Target, an antibiotic biosynthesis monooxygenase from the Terrabacteria group: MVIEIAVITIVPGQEKDFEVAFEKARAYLAASPGCLSYQLTRCIEHPTRYVLRNEWATLADHTEVFRGSDAYQAYRDLVYPYYGAPPDVLHYHDVG

Starting antibody Fv: VH: EVQLVESGGGLVQPGGSLRLSCAASGLTLSKYYMRWVRQAPGKGLEWVSLIIKTGKTLYADSVKGRFIISRHNSKNILYLQMNSLRAEDTAVYFCARDGKNGYLDVWGQGTAVTVSA VL: DIQLTQSPSFLSASVGDRVTITCRASQGIFYDLAWYQQKPGRAPKLLIYAADKLQSGVPSRFSGSGSGTVFTLTISSLQPEDFATYYCQQYYGLLVTFGQGTKLEIK

Computed backbone of the complex, before any changes:
């Protein structure tokens, strides 16, 4: 199990529209093989900043299977237009 | 056969305006993300603008507020309205099809824009 | 935001040589990298997408590799028609960027 942390910056003023788009987009994460959980959070101090925390059974389930799928394309079409910067995405092990 | 043909380039003074057109054949523009990419003389490629399938638009910082990308669906023409032109906007302008993933698989041959006093 | 740096910027080689061009990204972009060939006075032509996938109609002497931050384009046996400038391009986000280019001259 690996943890994906995606730091997402939204174009100012488009936060609510992004959250609505994510409500539709989350179905593609939920249906993806190896996606164990997902959670979108909004930074209190900086309201254009979000963190998407996903859990994947393996690193490849995110980086190869999901990202290589038609589901990823549909996901990207829905949410990426709201991004004001490239998302910062890293993967982590639980250290306990 | 898929083709993109740009037109509308020319010589314009600083502060002037110009509208570029990109006529598409063999593809329906509204089914694709479409981009403008420019190349200054002797320089590399620079992305300028994007219009996605829904009609939402994105711009490079260097042109934001001055350039407007649009399309006319029934005519199947992509436009780039360029306002407040500067010398650094001098370039060959290409329209290109962004396939599914952001790589550009179909390019026009370009139209030259020169911004000079 | 995502900067791509190509090396070398200029390369001179003989017909039949193996040529390698490197593209380095300022952050991880997974496999979201394309390579283009551009001849003088012409539009760019897509060669490689998804880091290592050959575009239809491109000769098999072209190949790509890499992931994350470091990517390579290889021409296994250089031909006279390969004289061109080569660009890498990232498409990790919608705000795509290009490398500065590598000009390949054939002796």

The site combined a helical surface, including T63, R67, Q73, R76, D77, Y80 and P81, with the Y83–P87 loop and the D88–H91 strand. In the starting model, the heavy chain (HC) lay mainly against Q73, D77 and P81, while the light chain (LC) reached across R67, the loop and the strand.

Binder residues carry the prefix HC or LC, and all others belong to the target. Numbering is sequential along each chain. All structures and binding outcomes here were computed rather than measured.

## Variant 1

HC Y33→K and LC F30→G, made together in the starting design, were predicted to be severely damaging. HC Y33 in CDR-H1 had packed against D77 and hydrogen-bonded to it, while LC F30 in CDR-L1 had covered T63, R67, V89 and H91. Lysine could in principle pair with D77, but the variant had no reliable binding pose, and neither substitution could be blamed alone. The starting design remained the current lead.

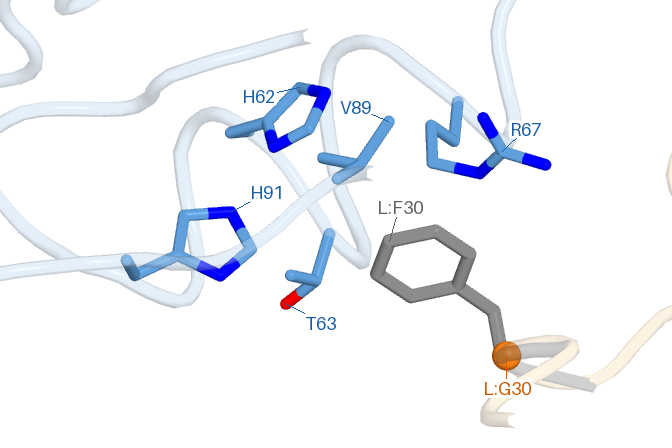
LC F30→G laid onto the earlier pose, with the old side chain in gray, the new residue in orange and target H62, T63, R67, V89 and H91 in blue. Here and below, any dashes link polar atoms that lie close in one sampled model; a bond that most other predictions lack is treated as absent in the text.

## Variant 2

With HC N101→R and LC F30→I, the Fv was predicted to bind much more weakly than the current lead. HC N101 in CDR-H3 had only grazed Q73 and R76. An arginine there may have brought positive charge too near R76, while isoleucine changed the shape presented to the T63–H91 patch. The model could not place the variant with confidence, so both explanations stayed tentative.

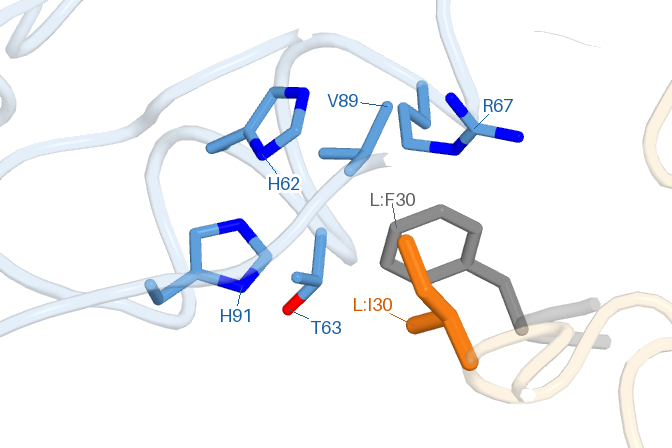
LC F30→I beside target H62, T63, R67, V89 and H91.

## Variant 3

Combining HC K100→V with LC F30→G made binding far less likely, by the model. HC K100 in CDR-H3 had rested against Q73, which a short, branched valine might not reach. The glycine also removed the LC F30 ring, and with no dependable pose the two effects could not be separated.

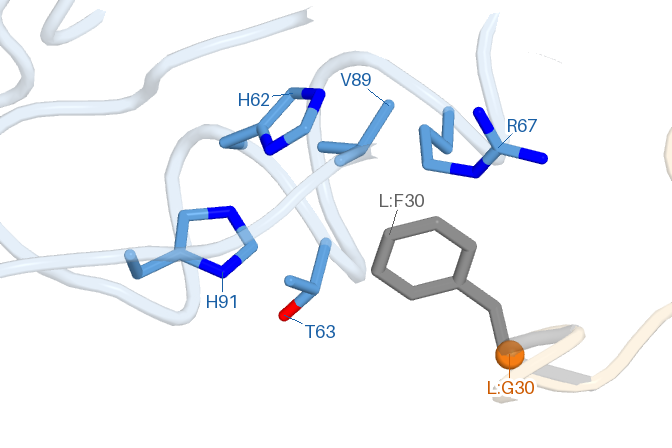
LC F30→G overlaid on the earlier pose, near target H62, T63, R67, V89 and H91.

## Variant 4

HC K100→Y with LC L94→I was predicted to be highly damaging. The first substitution put a bulky ring where a flexible lysine had met Q73. The second moved a branch closer to the CDR-L3 backbone, where leucine had fitted against Y80 and P81. Either might have spoiled the fit, but the complex was too uncertain to show new contacts.

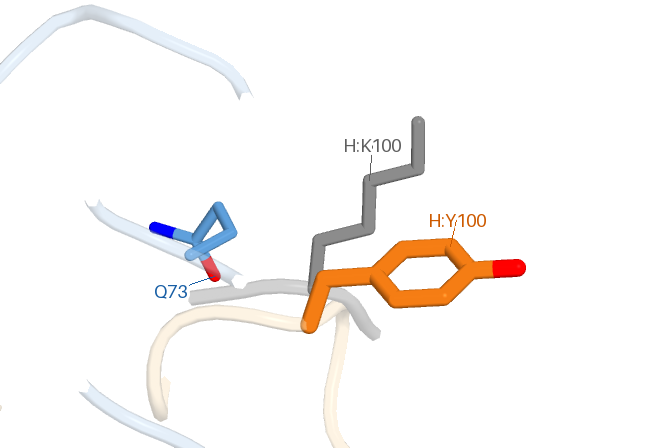
HC K100→Y laid onto the earlier pose, next to target Q73.

## Variant 5

LC F30→I alone was predicted to bind more weakly than the current lead. Isoleucine kept the packing against T63, R67 and V89 but no longer reached H91. LC Y92 traded contact with P86 for V89, LC Y31 settled against T63, and HC K56 gained a hydrogen bond to the P81 backbone.

These gains did not compensate, suggesting that a branched side chain was an imperfect replacement for the flat ring. The setback was smaller than in variant 2, which implied that HC N101→R had added harm there.

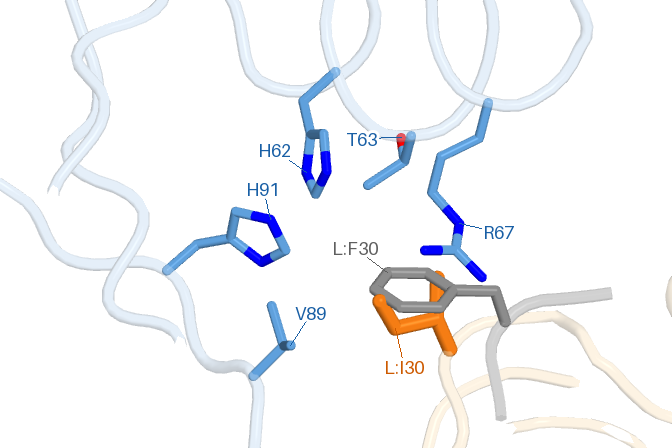
The single substitution LC F30→I among target H62, T63, R67, V89 and H91.

## Variant 6

HC Y33→E and LC D32→S gave a variant predicted to bind far more weakly. Glutamate replaced a hydrogen-bond partner of D77 with a like charge, and serine removed the charge behind the LC D32 salt bridge to R67. Both plausibly worsened the electrostatic match, although no trustworthy pose emerged and neither was tested alone.

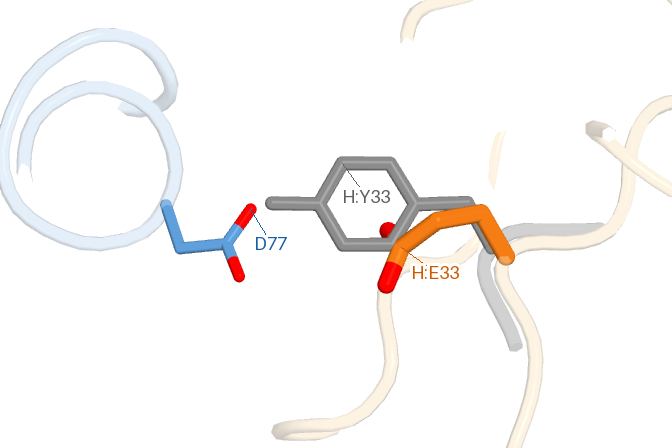
HC Y33→E superimposed on the earlier pose, facing target D77.

## Variant 7

The single substitution HC I52→L was predicted to be severely damaging. This CDR-H2 isoleucine had packed against P81, and with leucine the model found no convincing pose. The two side chains share size and hydrophobicity, so the position of the branch probably mattered, either for meeting the proline ring or for supporting the CDR loop.

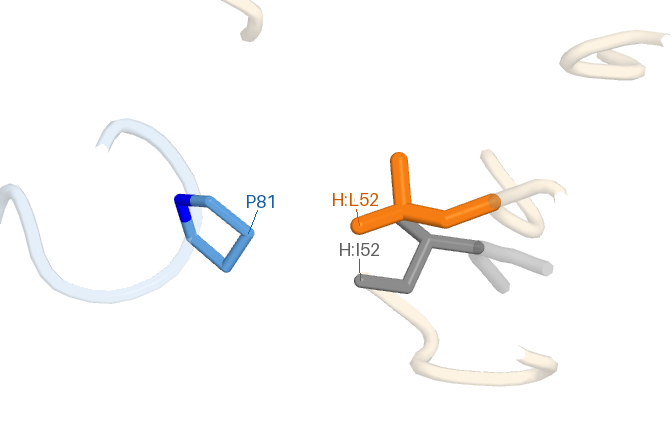
HC I52→L beside target P81.

## Variant 8

Pairing HC I52→L with HC N101→R left the Fv much less likely to bind than the current lead, by the model. The pair altered the P81 contact and put a positive charge at a position bordering Q73 and R76. The new contacts could not be established. Leucine alone had already caused a large loss, and arginine did not rescue it.

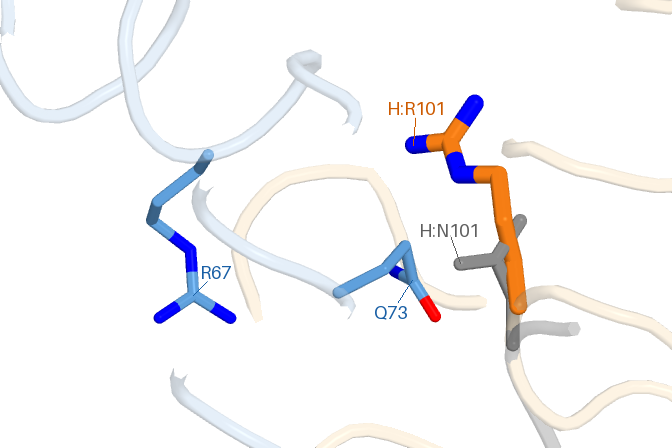
HC N101→R laid onto the earlier pose, with target R67 and Q73.

## Variant 9

LC Y92→N was predicted to weaken binding greatly. The CDR-L3 tyrosine had lain against R67, P86 and P87 and hydrogen-bonded to the P87 backbone. Small, polar asparagine probably offered too little nonpolar surface to this proline-rich stretch, though there was no reliable pose to confirm it.

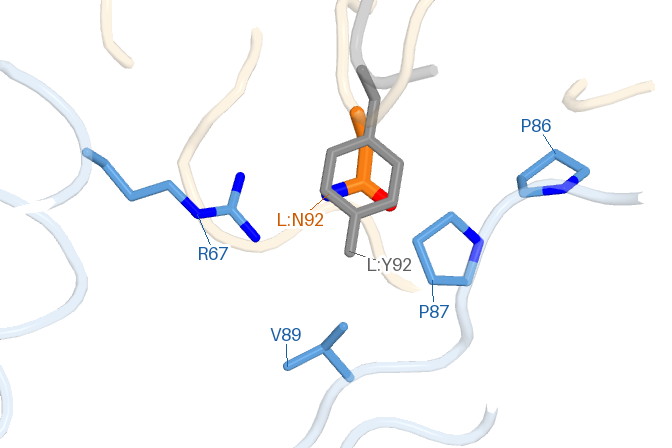
LC Y92→N near target R67, P86, P87 and V89.

## Variant 10

Together, LC Y31→R and LC Y91→L were predicted to be damaging. LC Y31 had only brushed T63 and E64, and LC Y91 had hydrogen-bonded to R76 through its own backbone. Arginine might have suited E64, and leucine could have kept a backbone bond, so the old contacts did not explain the loss. The new pose was uncertain.

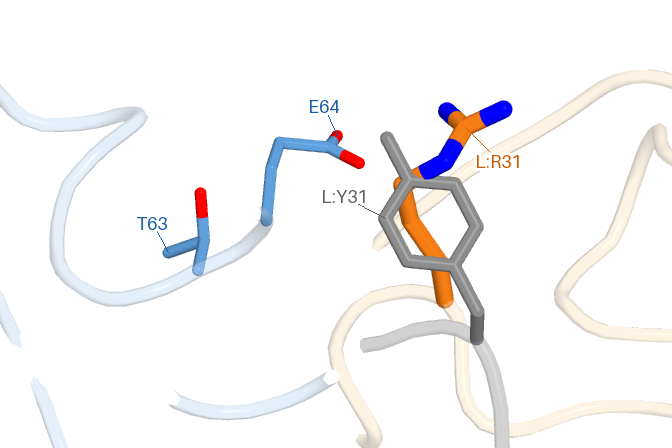
LC Y31→R beside target T63 and E64.

## Variant 11

LC Y92→H with LC L94→P was predicted to be tolerated, with binding about level with the current lead. Histidine kept the hydrogen bond to the P87 backbone and packed against P87 and V89, giving up R67 and P86. Proline held on to Y80 and exchanged P81 for Y83.

Elsewhere, HC K56 switched its hydrogen bond from Q14 to Y82, and the HC K100 backbone replaced that of LC Y91 as a partner for R76. LC L95 reached A85, while LC F30 lost T63. The exchanges appeared to cancel, and the starting design stayed the current lead.

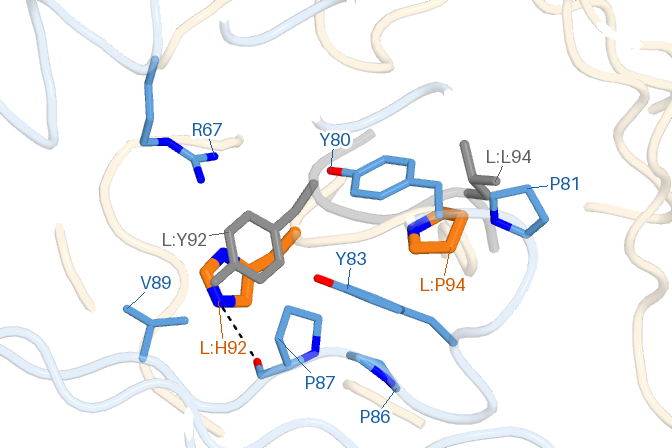
LC Y92→H and LC L94→P with target R67, Y80, P81, Y83, P86, P87 and V89.

## Variant 12

LC Y92→I was predicted to be advantageous. Isoleucine retained packing against P87 but lost the tyrosine's hydrogen bond and its contacts with R67 and P86. Nearby, LC L95 gained contact with A85.

The hydrogen bond was evidently dispensable. Set against the asparagine result, this suggested that a compact nonpolar side chain suited P87 and may have let CDR-L3 settle better against the target loop. The variant became the current lead.

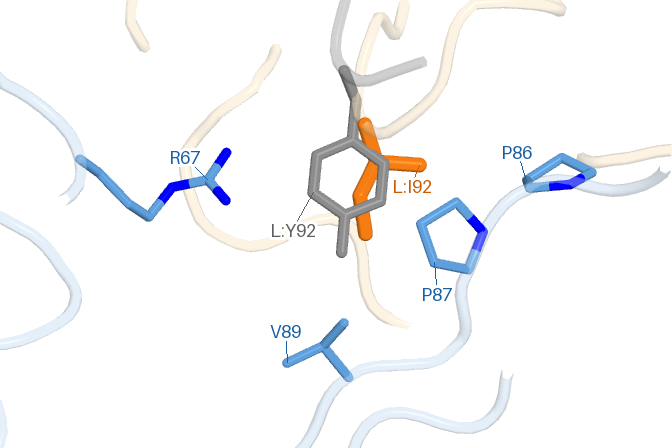
LC Y92→I near target R67, P86, P87 and V89.

## Variant 13

Adding HC K56→R to the current lead made binding less likely, by the model. The CDR-H2 lysine had packed against P81. Arginine kept that contact and added hydrogen bonds to Q14 and the P81 backbone, while LC K53 gained a salt bridge to E64 and LC I92 reached V89.

However, LC Q27 lost its hydrogen bond to the P87 backbone, and LC L95 left A85. A poorer hold on the target loop may have outweighed the gains. The substitution was not kept.

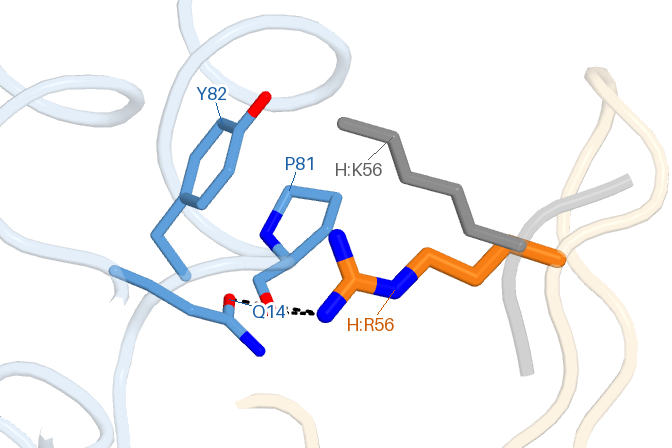
HC K56→R with target Q14, P81 and Y82.

## Variant 14

With LC Y31→H and LC L95→F, the Fv was predicted to bind more tightly than the current lead. LC H31 stayed peripheral, skimming T63 and E64 where tyrosine had skimmed T63. LC F95 packed against G84 and P86, whereas leucine had met A85.

An aromatic ring can lie well against glycine backbone and proline, which offered a plausible explanation, but neither substitution was isolated. Both were carried forward with LC Y92→I.

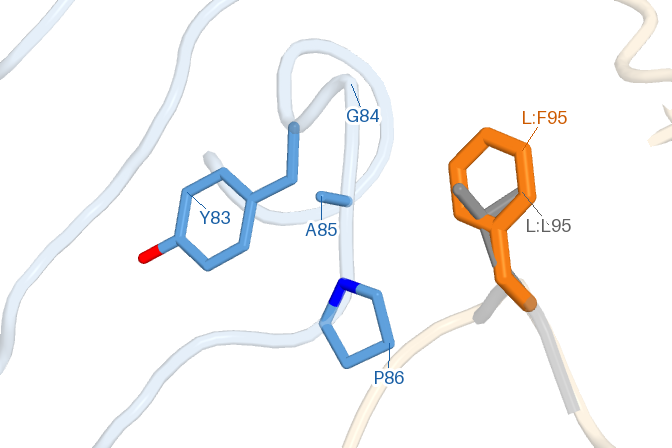
LC L95→F along target Y83, G84, A85 and P86.

## Variant 15

LC D32→F was predicted to be strongly damaging to the current lead. It replaced the CDR-L1 salt bridge partner of R67 with a large, uncharged ring, and the model no longer settled on a pose. Lost charge pairing would also fit variant 6, although crowding may have contributed here. The aspartate was retained.

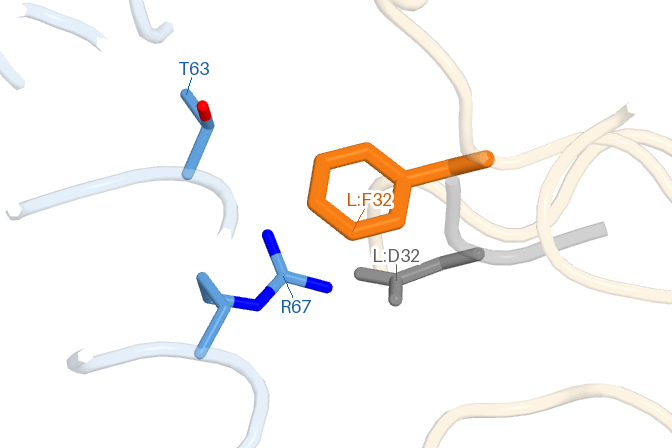
LC D32→F beside target T63 and R67.

## Variant 16

LC F30→G, made alone in the current lead, was predicted to tighten binding. The ring's packing against H62, T63, R67, V89 and H91 gave way to a hydrogen bond between the glycine and V89 backbones. Removing the side chain probably let CDR-L1 approach the strand.

HC Y33 gained packing against R76 and HC K53 against D77, although the positive HC R35 also came close to R76. The LC Y91 and LC I92 backbones lost hydrogen bonds to R76, and LC L94 left P81. The same glycine had been present in variants 1 and 3, so those losses may have reflected their HC substitutions or the absence of the later LC changes. This variant became the current lead.

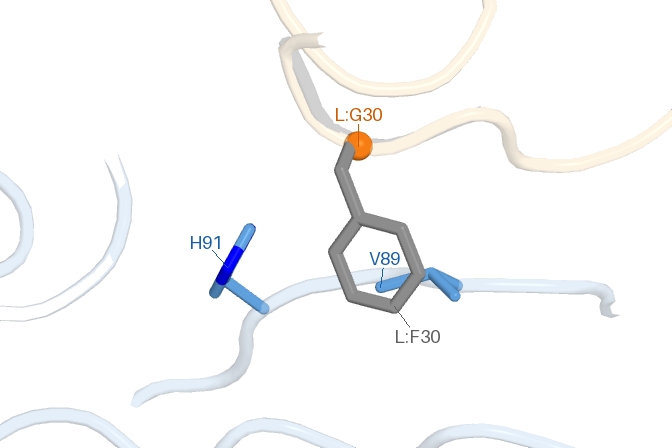
LC F30→G with the old binder laid onto the new pose, beside target V89 and H91.

## The resulting design

Best design overall: VH: EVQLVESGGGLVQPGGSLRLSCAASGLTLSKYYMRWVRQAPGKGLEWVSLIIKTGKTLYADSVKGRFIISRHNSKNILYLQMNSLRAEDTAVYFCARDGKNGYLDVWGQGTAVTVSA VL: DIQLTQSPSFLSASVGDRVTITCRASQGIGHDLAWYQQKPGRAPKLLIYAADKLQSGVPSRFSGSGSGTVFTLTISSLQPEDFATYYCQQYIGLFVTFGQGTKLEIK

Variant 16 carried LC F30→G, LC Y31→H, LC Y92→I and LC L95→F, with the HC unchanged. It was predicted to bind far more tightly than the starting design, and its interface was modelled with confidence.

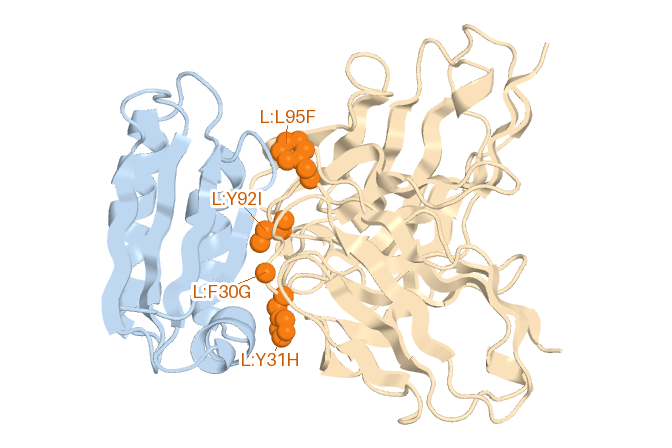
The whole final complex, with the target in pale blue, the binder in pale orange and the side chains that differ from the start as orange spheres.

## What the predictions favored

Along the target strand, the predictions favored close backbone contact. LC G28, LC I29 and LC G30 all hydrogen-bonded to the V89 backbone, although the benefit of LC G30 appeared only with the other LC substitutions present. The target loop and its neighbors suited nonpolar side chains: compact LC I92 against P87 and V89, aromatic LC F95 over G84 to P86, and LC L94 against Y80. LC Q27 added hydrogen bonds to the loop backbone.

On the helical surface, the favored design supplied complementary charges: LC D32 for R67, HC D98 for R76, HC K53 for D77 and LC K53 for E64. Of these, only LC D32 was varied. It also kept a hydrogen-bonding ring at HC Y33, a long side chain at HC K100 and the branched shape of HC I52 against P81.

The predictions argued against removing the acid at LC D32, shifting the branch at HC I52, or using asparagine at LC 92, isoleucine at LC 30 or arginine at HC 56. Warnings about HC Y33, HC K100 and HC N101 rested only on paired substitutions. Overall, predicted binding favored matched charges on the helices and a close fit to the loop and strand over extra side-chain hydrogen bonds.